# Reshaping a nanobody against a Gemmata helix-turn-helix domain

The surface this nanobody covers, on a helix-turn-helix domain protein from Gemmata, combines a proline-rich N-terminal stretch, a short acidic helix, a loop flanked by glutamates and one face of the long C-terminal helix.

Target sequence: MARPATPMFPEPTAEEICSEGALSPDGAAEFTSLSRPEIDRAIARGEIEIFRYGRRVLIAKREAVRWLATYLEASRQNAGRI

Starting nanobody: QVQLQESGGGSVQPGGSLTLSCAASGYTYSILSTGWFRQAPGKENEGVAAITVYGGSTTYADSVKGRFTISRDNAKDTVYLRMNSLKPEDTAIYYCASLGLSLRTSRRLVYWGQGTQVTVSS

Predicted structure:
């Protein structure tokens, strides 16, 4: 059976996504034990979901966990590459 | 890398009830929402119901409102579709599908299960 175009799914609201807490980019760096520039690069590359409130950037804790897991997996796959 | 496994399909008489289950495994933190879709013979695939991973938002097709209820069990990474007052028109293969993020980006992808048959006949 051919799959049709992407069905309409509800997207979680920012309130739902941040229900377990949210971090600033500095907070995300602290939470993940990575540098602030590493977090900024992930944001710029579209690897980590963010929300903007005015000039502030928020990262849900659930998203930080998701991203960190994929970051660590990528680092393992690149281990030993020169 | 999210795998979805449907269960709970079967045959019932009109007016009967069934509950479908969709169990997710793999990188389930990537999931944003999960829904049920169905395809009857000779018909286009249609959305039935969907729920966000947090449970705060649901959608239903007009044809099933008041008869079907979507819910999730956070502890089991499982989404349920309780189908009451079933009609012959509900006969279809029901597919679970999830909207999620790719492993290394915030791009949206859709993951599909294999489908489970629901048959409602006299």
């Amino acid at each position: 059976m051919a799959r049709p175009a992407t069905p309409m799914f509800p997207e979680p609201t920012a309130e739902e996504i941040c229900s377990e807490g949210a971090l600033s980019p500095d907070g995300a760096a602290e939470f993940t034990s990575l540098s602030r520039p590493e977090i900024d690069r992930a944001i710029a590359r579209g690897e980590i979901e963010i929300f903007r409130y005015g000039r502030r950037v928020l990262i849900a804790k659930r998203e930080a966990v998701r991203w960190l897991a994929t970051y660590l997996e990528a680092s393992r796959q690149n281990a030993g590459r020169i | 890398q999210v795998q979805l496994q449907e269960s709970g399909g079967g045959s019932v008489q009109p007016g009967g009830s069934l509950t479908l289950s969709c169990a997710a495994s793999g990188y389930t933190y990537s999931i944003l929402s999960t829904g049920w879709f169905r395809q009857a013979p000779g018909k286009e695939n249609e959305g039935v119901a969907a729920i966000t991973v947090y449970g705060g938002s649901t959608t239903y097709a007009d044809s099933v409102k008041g008869r079907f209820t979507i819910s999730r069990d956070n502890a089991k990474d499982t989404v349920y579709l309780r189908m009451n007052s079933l009609k012959p028109e509900d006969t279809a293969i029901y597919y679970c599908a999830s909207l999620g993020l790719s492993l290394r980006t915030s791009r949206r992808l859709v993951y599909w299960g294999q489908g489970t048959q629901v048959t409602v006949s006299s």

Numbering is sequential along each chain, not an antibody scheme. All structures and binding changes here come from a computational model judging predicted interfaces, and none is measured. Every change is in the binder, and each mutant is built on and compared with the template, the best design so far.

## L99F

Leu99, in CDR3, rests against the target's Phe9 and Glu11. After L99F, the binder is predicted to hold the target more loosely than the template does. The model cannot place it reliably, but an aromatic ring alone is apparently not enough here.

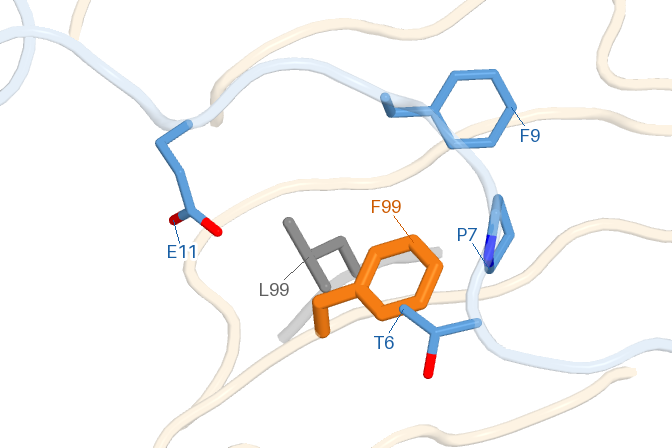
L99F near target Phe9 and Glu11, with the old side chain gray, the new one orange and target residues blue. In every panel, a dashed line is a polar contact in that particular model; the text goes by what most predictions agree on, which may be fewer bonds.

## S33F and T52R

Ser33 in CDR1 hydrogen-bonds to the backbone of target Pro10, while Thr52 in CDR2 contacts Pro10 and Pro12 and bonds to Glu16. The double mutant is modelled as a looser binder than the template. Its position is uncertain; both changes replace a small hydroxyl side chain with one that may not fit against the prolines.

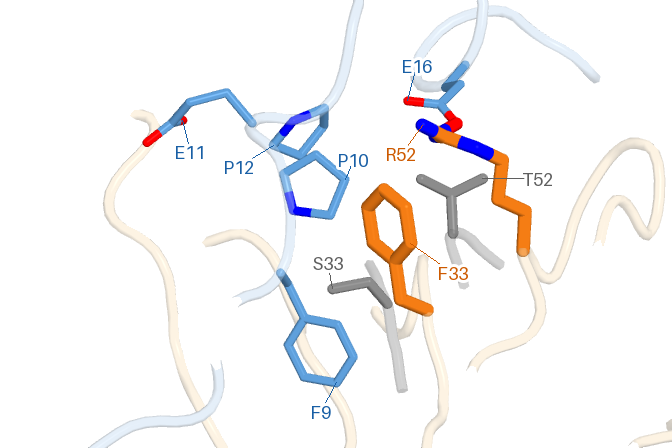
S33F and T52R beside target Pro10, Pro12 and Glu16.

## L32V, Y54F and R104Y

Leu32 in CDR1 leans on target Pro12. Tyr54 in CDR2 lies among target Pro12, Glu16, Ile17 and Arg62, hydrogen-bonding to the arginine, and Arg104 in CDR3 grazes Glu47, Thr70 and Ala74. In this mutant, predicted recognition of the target is poorer. No dependable structure emerges to separate the changes.

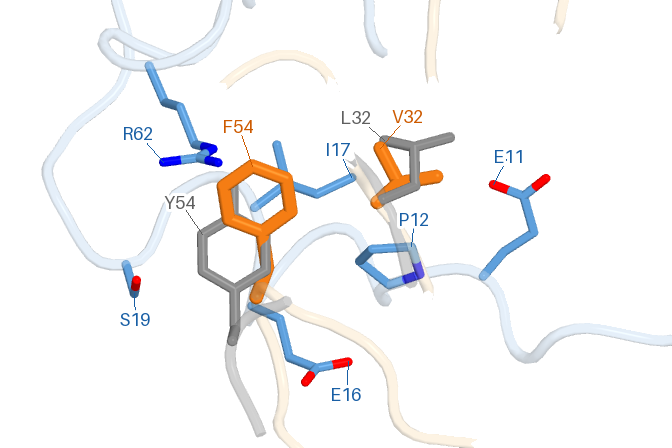
Y54F and L32V, laid onto the template's pose, near target Pro12, Glu16, Ile17 and Arg62.

## Y54F and L99Y

Here Tyr54 gives up the hydroxyl it presents near target Arg62, and Leu99, beside target Phe9 and Glu11, becomes tyrosine. The pair is predicted to enhance affinity greatly, and this mutant becomes the template.

Tyr99 keeps the leucine's contacts and adds a hydrogen bond to Glu11. Since phenylalanine fared worse than leucine, that hydroxyl probably matters. Phe54 sits against target Glu16, Glu20 and Arg62, with its backbone bonded to Glu16. Binder Ile31 gains a backbone bond to Arg62, while framework Gly113 loses one to target Arg3. Neither change can be credited alone.

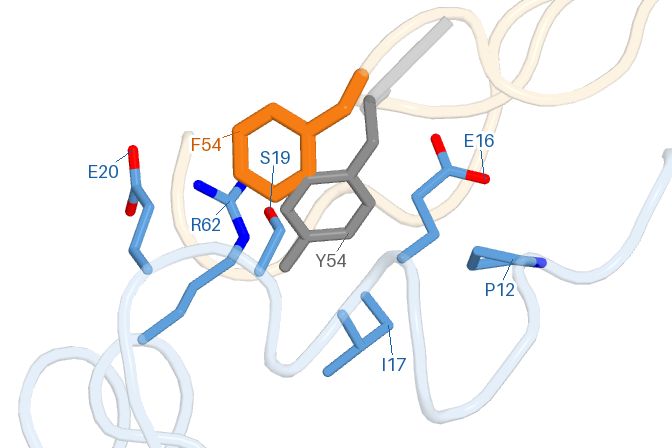
Y54F among target Glu16, Ile17, Glu20 and Arg62.

## S106T

Ser106 in CDR3 hydrogen-bonds to the backbone of target Gly46 and touches Glu49. In this binder, S106T boosts computed binding, and it is carried forward. Threonine preserves the Gly46 bonds and also reaches target Ile48, and binder Arg104 settles against target Ala74. The extra methyl probably supplies nonpolar contact without sacrificing the hydroxyl.

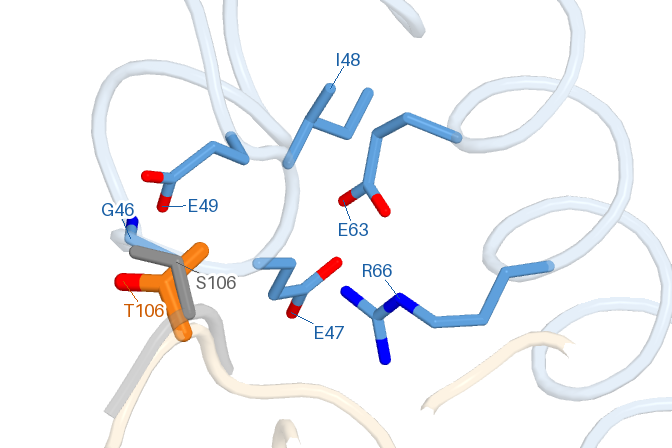
S106T beside target Gly46, Ile48 and Glu49.

## L32F, S57N and R108K

Leu32 contacts target Pro12, Ser57 in CDR2 now only skims Pro10 and Glu16, and Arg108 in CDR3 forms salt bridges with Glu11 and Glu49. After these changes, the predicted grip is much looser than the template's. The binding mode is unresolved. Lysine keeps the charge but may span the glutamates less well than a broad guanidinium group, though the other changes could equally be responsible.

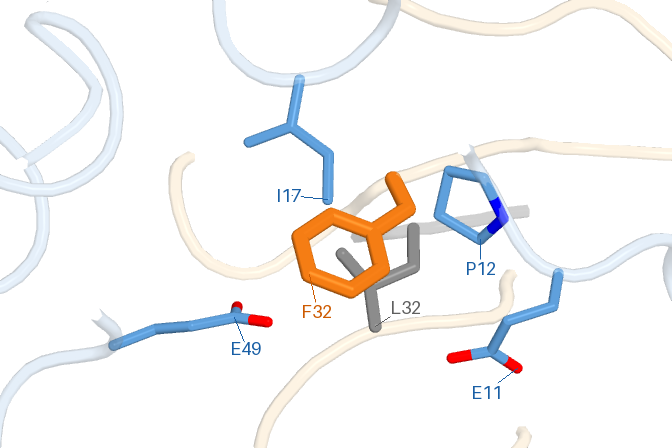
L32F near target Pro12 and Ile17.

## I51S, Y99F and S102D

Ile51 in CDR2 is at the fringe of target Pro10, Tyr99 bonds to Glu11, and the backbone of Ser102 in CDR3 bonds to Arg66. This combination is modelled as a far looser binder, with no trustworthy placement. Removing the Tyr99 hydroxyl is one plausible cause; a serine in place of the hydrophobic Ile51 could also unsettle the nanobody itself.

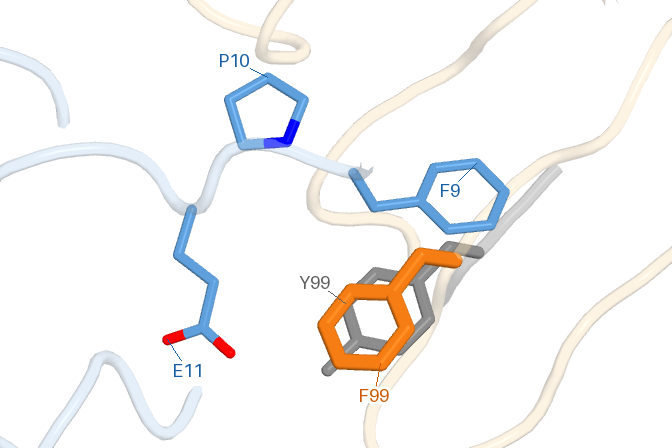
Y99F beside target Phe9, Pro10 and Glu11.

## F54Y and T105Q

Phe54 lies against target Glu16, Glu20 and Arg62, and the backbone of Thr105 in CDR3 bonds to Arg66. Predicted recognition is poorer in this mutant. The restored tyrosine finds a hydrogen bond to Glu20, but the backbone bonds from binder positions 54 and 55 to Glu16 disappear, and Gln105 merely brushes Arg66. The new bond seems not to repay those losses.

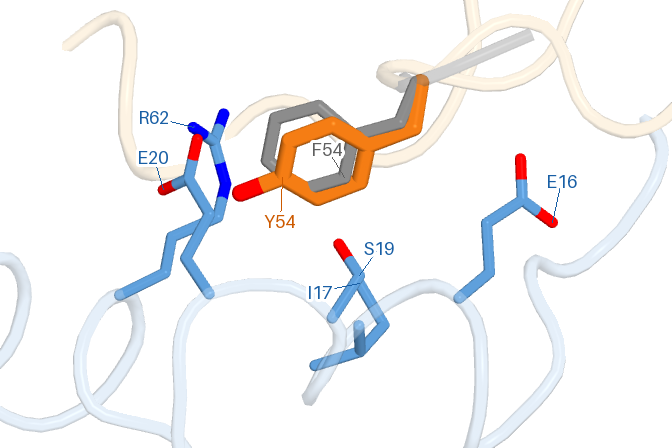
F54Y near target Glu16, Ile17, Glu20 and Arg62.

## Y99L, T105S and R108Y

Tyr99 and Arg108 both engage target Glu11, the arginine also pairs with Glu49, and Thr105 bonds to Arg66. Compared with the template, these changes are predicted to reduce affinity sharply. The model settles on no clear complex, perhaps because Glu11 loses both polar partners at once.

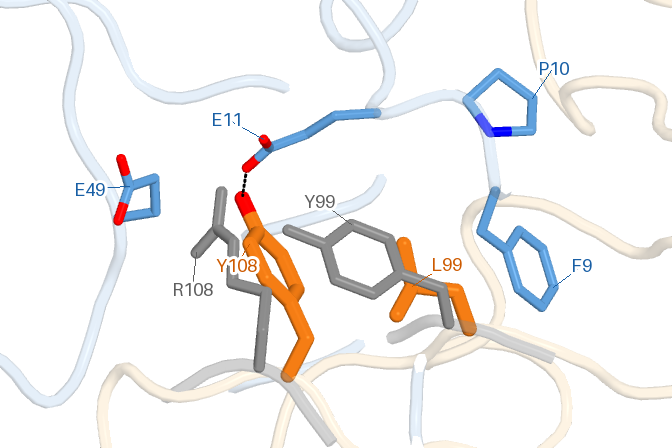
Y99L and R108Y near target Phe9, Glu11 and Glu49.

## Y29E and V110P

Tyr29 in CDR1 lies along target Arg62, Val65 and Arg66, and Val110 in CDR3 touches Phe9. Together, Y29E and V110P cut computed binding steeply, leaving the orientation in doubt. A glutamate beside arginines looks sensible on charge alone, but it gives up the ring, and proline may distort the base of CDR3.

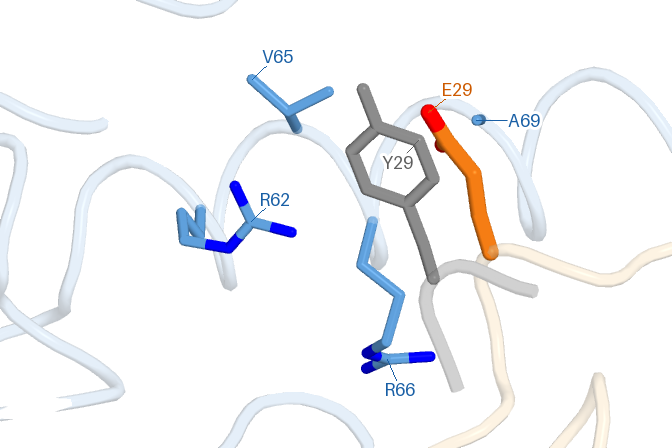
Y29E beside target Arg62, Val65 and Arg66.

## G56L, S57F and Y99D

The backbone of Gly56 in CDR2 bonds to target Glu16, Ser57 is peripheral, and Tyr99 contacts Phe9 and Glu11. After these changes, the binder is expected to hold on much more loosely. There is no convincing structure, but aspartate would remove the ring from Phe9 and put a negative charge next to Glu11.

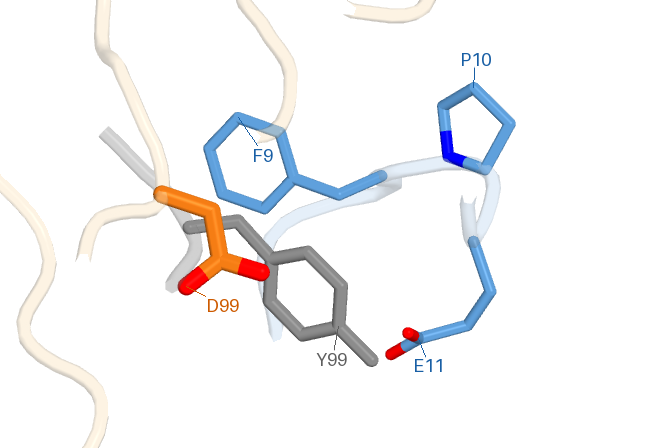
Y99D beside target Phe9, Pro10 and Glu11.

## T52S, T106S and R108Y

Thr52 contacts target Pro10, Pro12 and Glu16, Thr106 lies against the Gly46 loop, and Arg108 bridges Glu11 and Glu49. The result is a far looser predicted binder, without a well-defined pose. T106S undoes an earlier gain, and R108Y removes salt bridges, so the cost may well be shared.

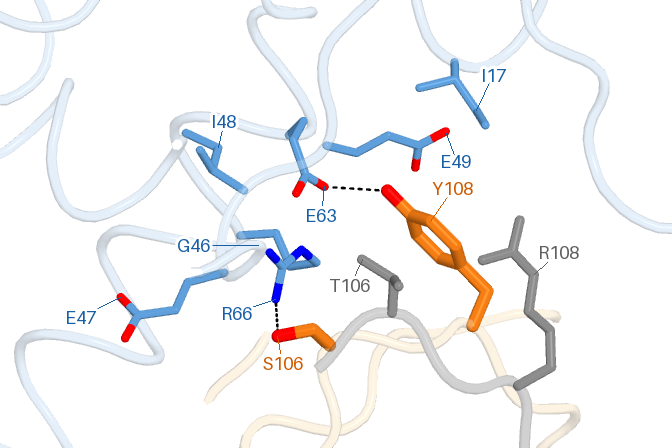
T106S and R108Y near target Gly46, Ile48 and Glu49.

## L103Y

Leu103 in CDR3 rests on target Thr70. In the L103Y mutant, predicted recognition is essentially intact, and the template stays as it is. Tyrosine makes the same contact, although binder Tyr27 leaves target Ala69 and Thr106 loses a bond to Gly46. The position appears to have room for either side chain.

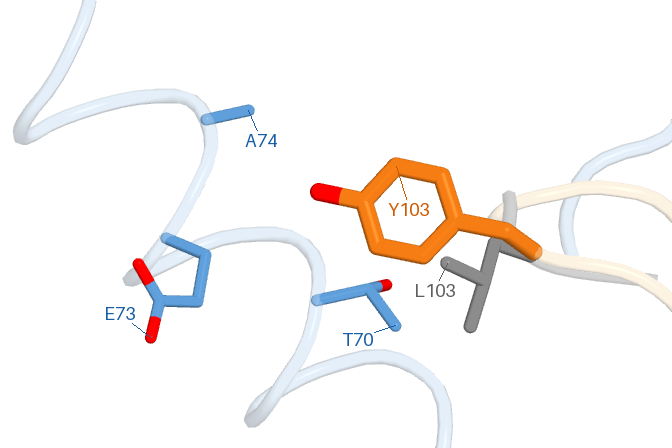
L103Y near target Thr70, Glu73 and Ala74.

## L32F, F54L and G56F

Leu32 touches target Pro12, Phe54 spans Glu16, Glu20 and Arg62, and Gly56 bonds to Glu16. Against the template, this set is predicted to reduce affinity. Phe32 adds contact with target Ile17 and Phe56 lies on Glu16 and Ser19, but Leu54 no longer reaches Arg62. Binder Thr28 and Ile31 also lose their backbone bonds to that arginine, which suggests that the ring at 54 helps position it.

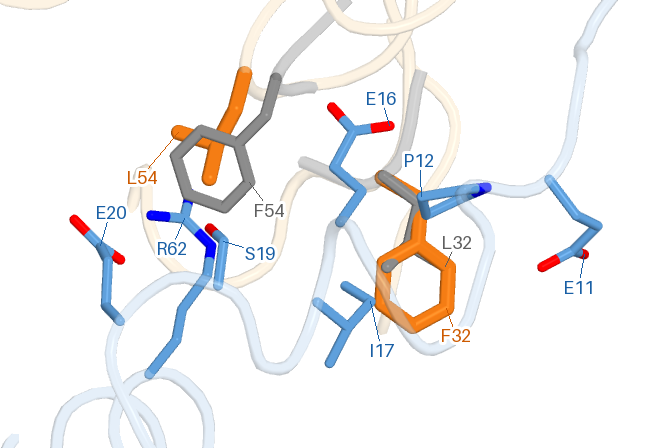
F54L and L32F near target Pro12, Glu16, Ile17 and Arg62.

## Y29N, G56F and L103Y

Tyr29 covers target Arg62, Val65 and Arg66, Gly56 bonds to Glu16, and Leu103 meets Thr70. In this binder, the changes boost computed binding, and all are carried into a new template.

Asn29 gives up Val65 but stays against both arginines and adds a backbone bond to Arg62. Phe56 keeps the backbone bond to Glu16 and lays its ring against that residue, while Tyr103 remains on Thr70. The gain comes despite binder Arg104 approaching the like-charged target Arg45. L103Y alone was neutral, so the benefit probably involves position 29, position 56 or the combination.

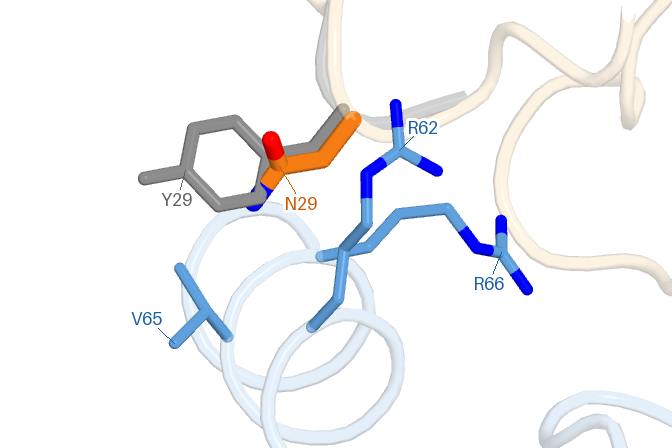
Y29N beside target Arg62, Val65 and Arg66.

## A50K and F54L

Ala50 in CDR2 sits against target Pro10, and Phe54 against Glu16, Glu20 and Arg62. After A50K and F54L, the modelled hold is far looser than the template's, and the placement is unreliable. A long, charged lysine may not fit where a methyl meets proline, and leucine again removes the ring at 54.

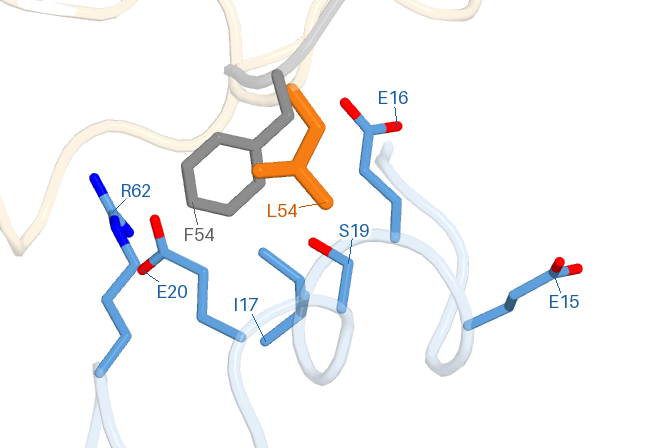
F54L, laid onto the template's pose, near target Glu16, Glu20 and Arg62.

## S33D and T34K

Ser33 bonds to the backbone of target Pro10, and its CDR1 neighbour Thr34 lightly touches Phe9. This pair gives a much looser predicted binder, for which no firm arrangement is found. Aspartate cannot normally donate a hydrogen bond to a carbonyl, and both new charges would face a largely nonpolar patch.

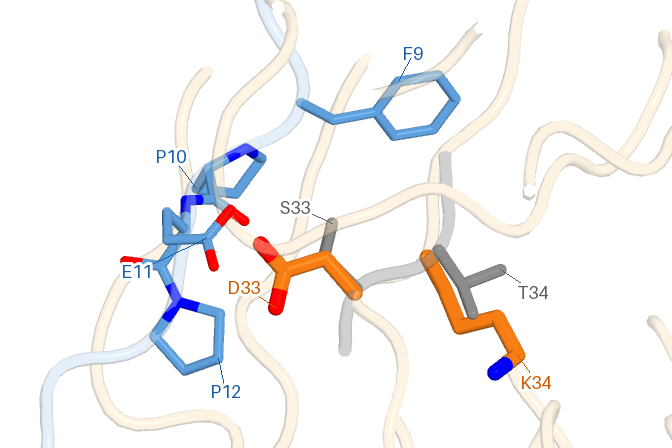
S33D and T34K, laid onto the template's pose, beside target Phe9, Pro10 and Glu11.

## F54S and T106G

Phe54 contacts target Glu16, Glu20 and Arg62, while Thr106 holds Gly46, Ile48 and Glu49. Predicted recognition is far poorer in this mutant. Ser54 retains only Glu16, Gly106 makes no lasting contact, and binder Arg104 loses a salt bridge to target Glu47. New contacts from binder Ser30 and Val53 apparently cannot compensate for weakening both sites.

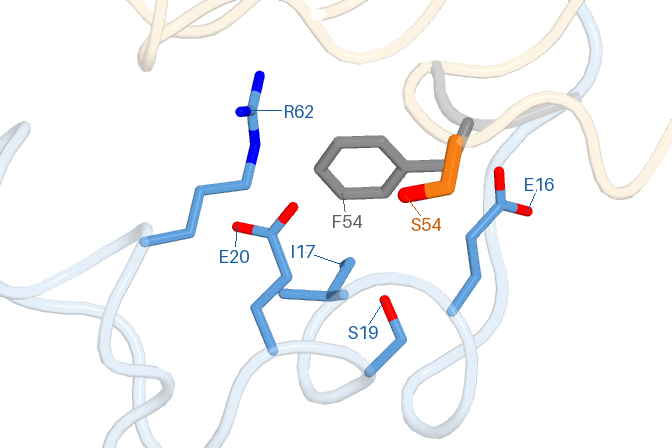
F54S near target Glu16, Glu20 and Arg62.

## S57R

Ser57 makes only glancing contact with target Pro10 and Glu16. Compared with the template, S57R is predicted to preserve affinity, and it is not carried forward. The arginine rests on Pro10 but forms no salt bridge, which may be why its charge brings no benefit.

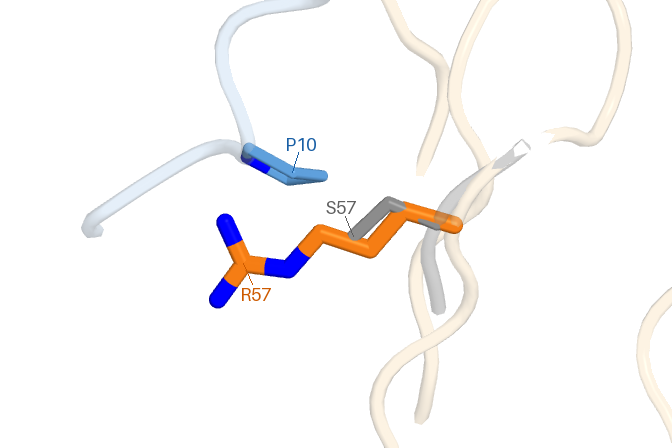
S57R beside target Pro10.

## The resulting design

The best design is the Y29N, G56F and L103Y mutant, which also inherits Y54F, L99Y and S106T. Its interface is modelled confidently, and it is predicted to bind far better than the starting nanobody.

Final sequence: QVQLQESGGGSVQPGGSLTLSCAASGYTNSILSTGWFRQAPGKENEGVAAITVFGFSTTYADSVKGRFTISRDNAKDTVYLRMNSLKPEDTAIYYCASYGLSYRTTRRLVYWGQGTQVTVSS

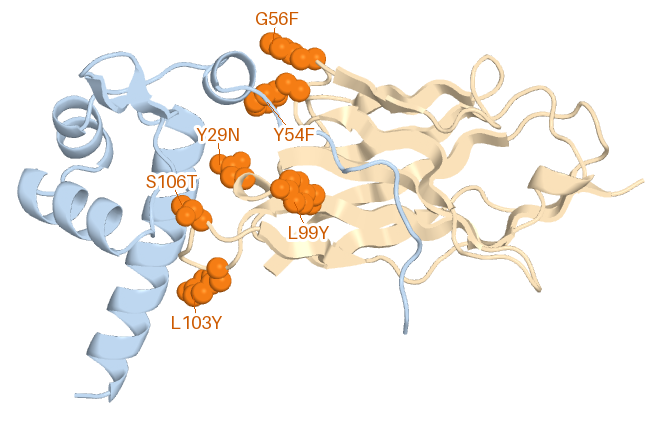
The whole final complex, with the target pale blue, the binder pale orange and the side chains that differ from the start as orange spheres.

## What this target wants

Along the target's Phe9 to Pro12 stretch, the predictions favor tyrosine at binder position 99, offering a ring to Phe9 and a hydroxyl to Glu11. They also favor keeping Ser33, Ala50 and Thr52 small against the prolines, and Arg108 between Glu11 and Glu49.

Around target Glu16 and Arg62, the preferred arrangement is phenylalanine at 54, with CDR2 backbone bonds to the glutamate and CDR1 backbone bonds to the arginine. Asn29 and Phe56 suit this arrangement in combination. At the target's Gly46 loop, threonine at 106 is the one gain shown by a single change. Positions 57 and 103 tolerate the larger residues tried singly.

The predictions argue against bulk or charge at 33, 50 and 52, replacing Tyr99 or Arg108, and shrinking the side chains at 54 or 106. Most of these warnings come from combined changes, often without a reliable structure, so they are less certain for any one position.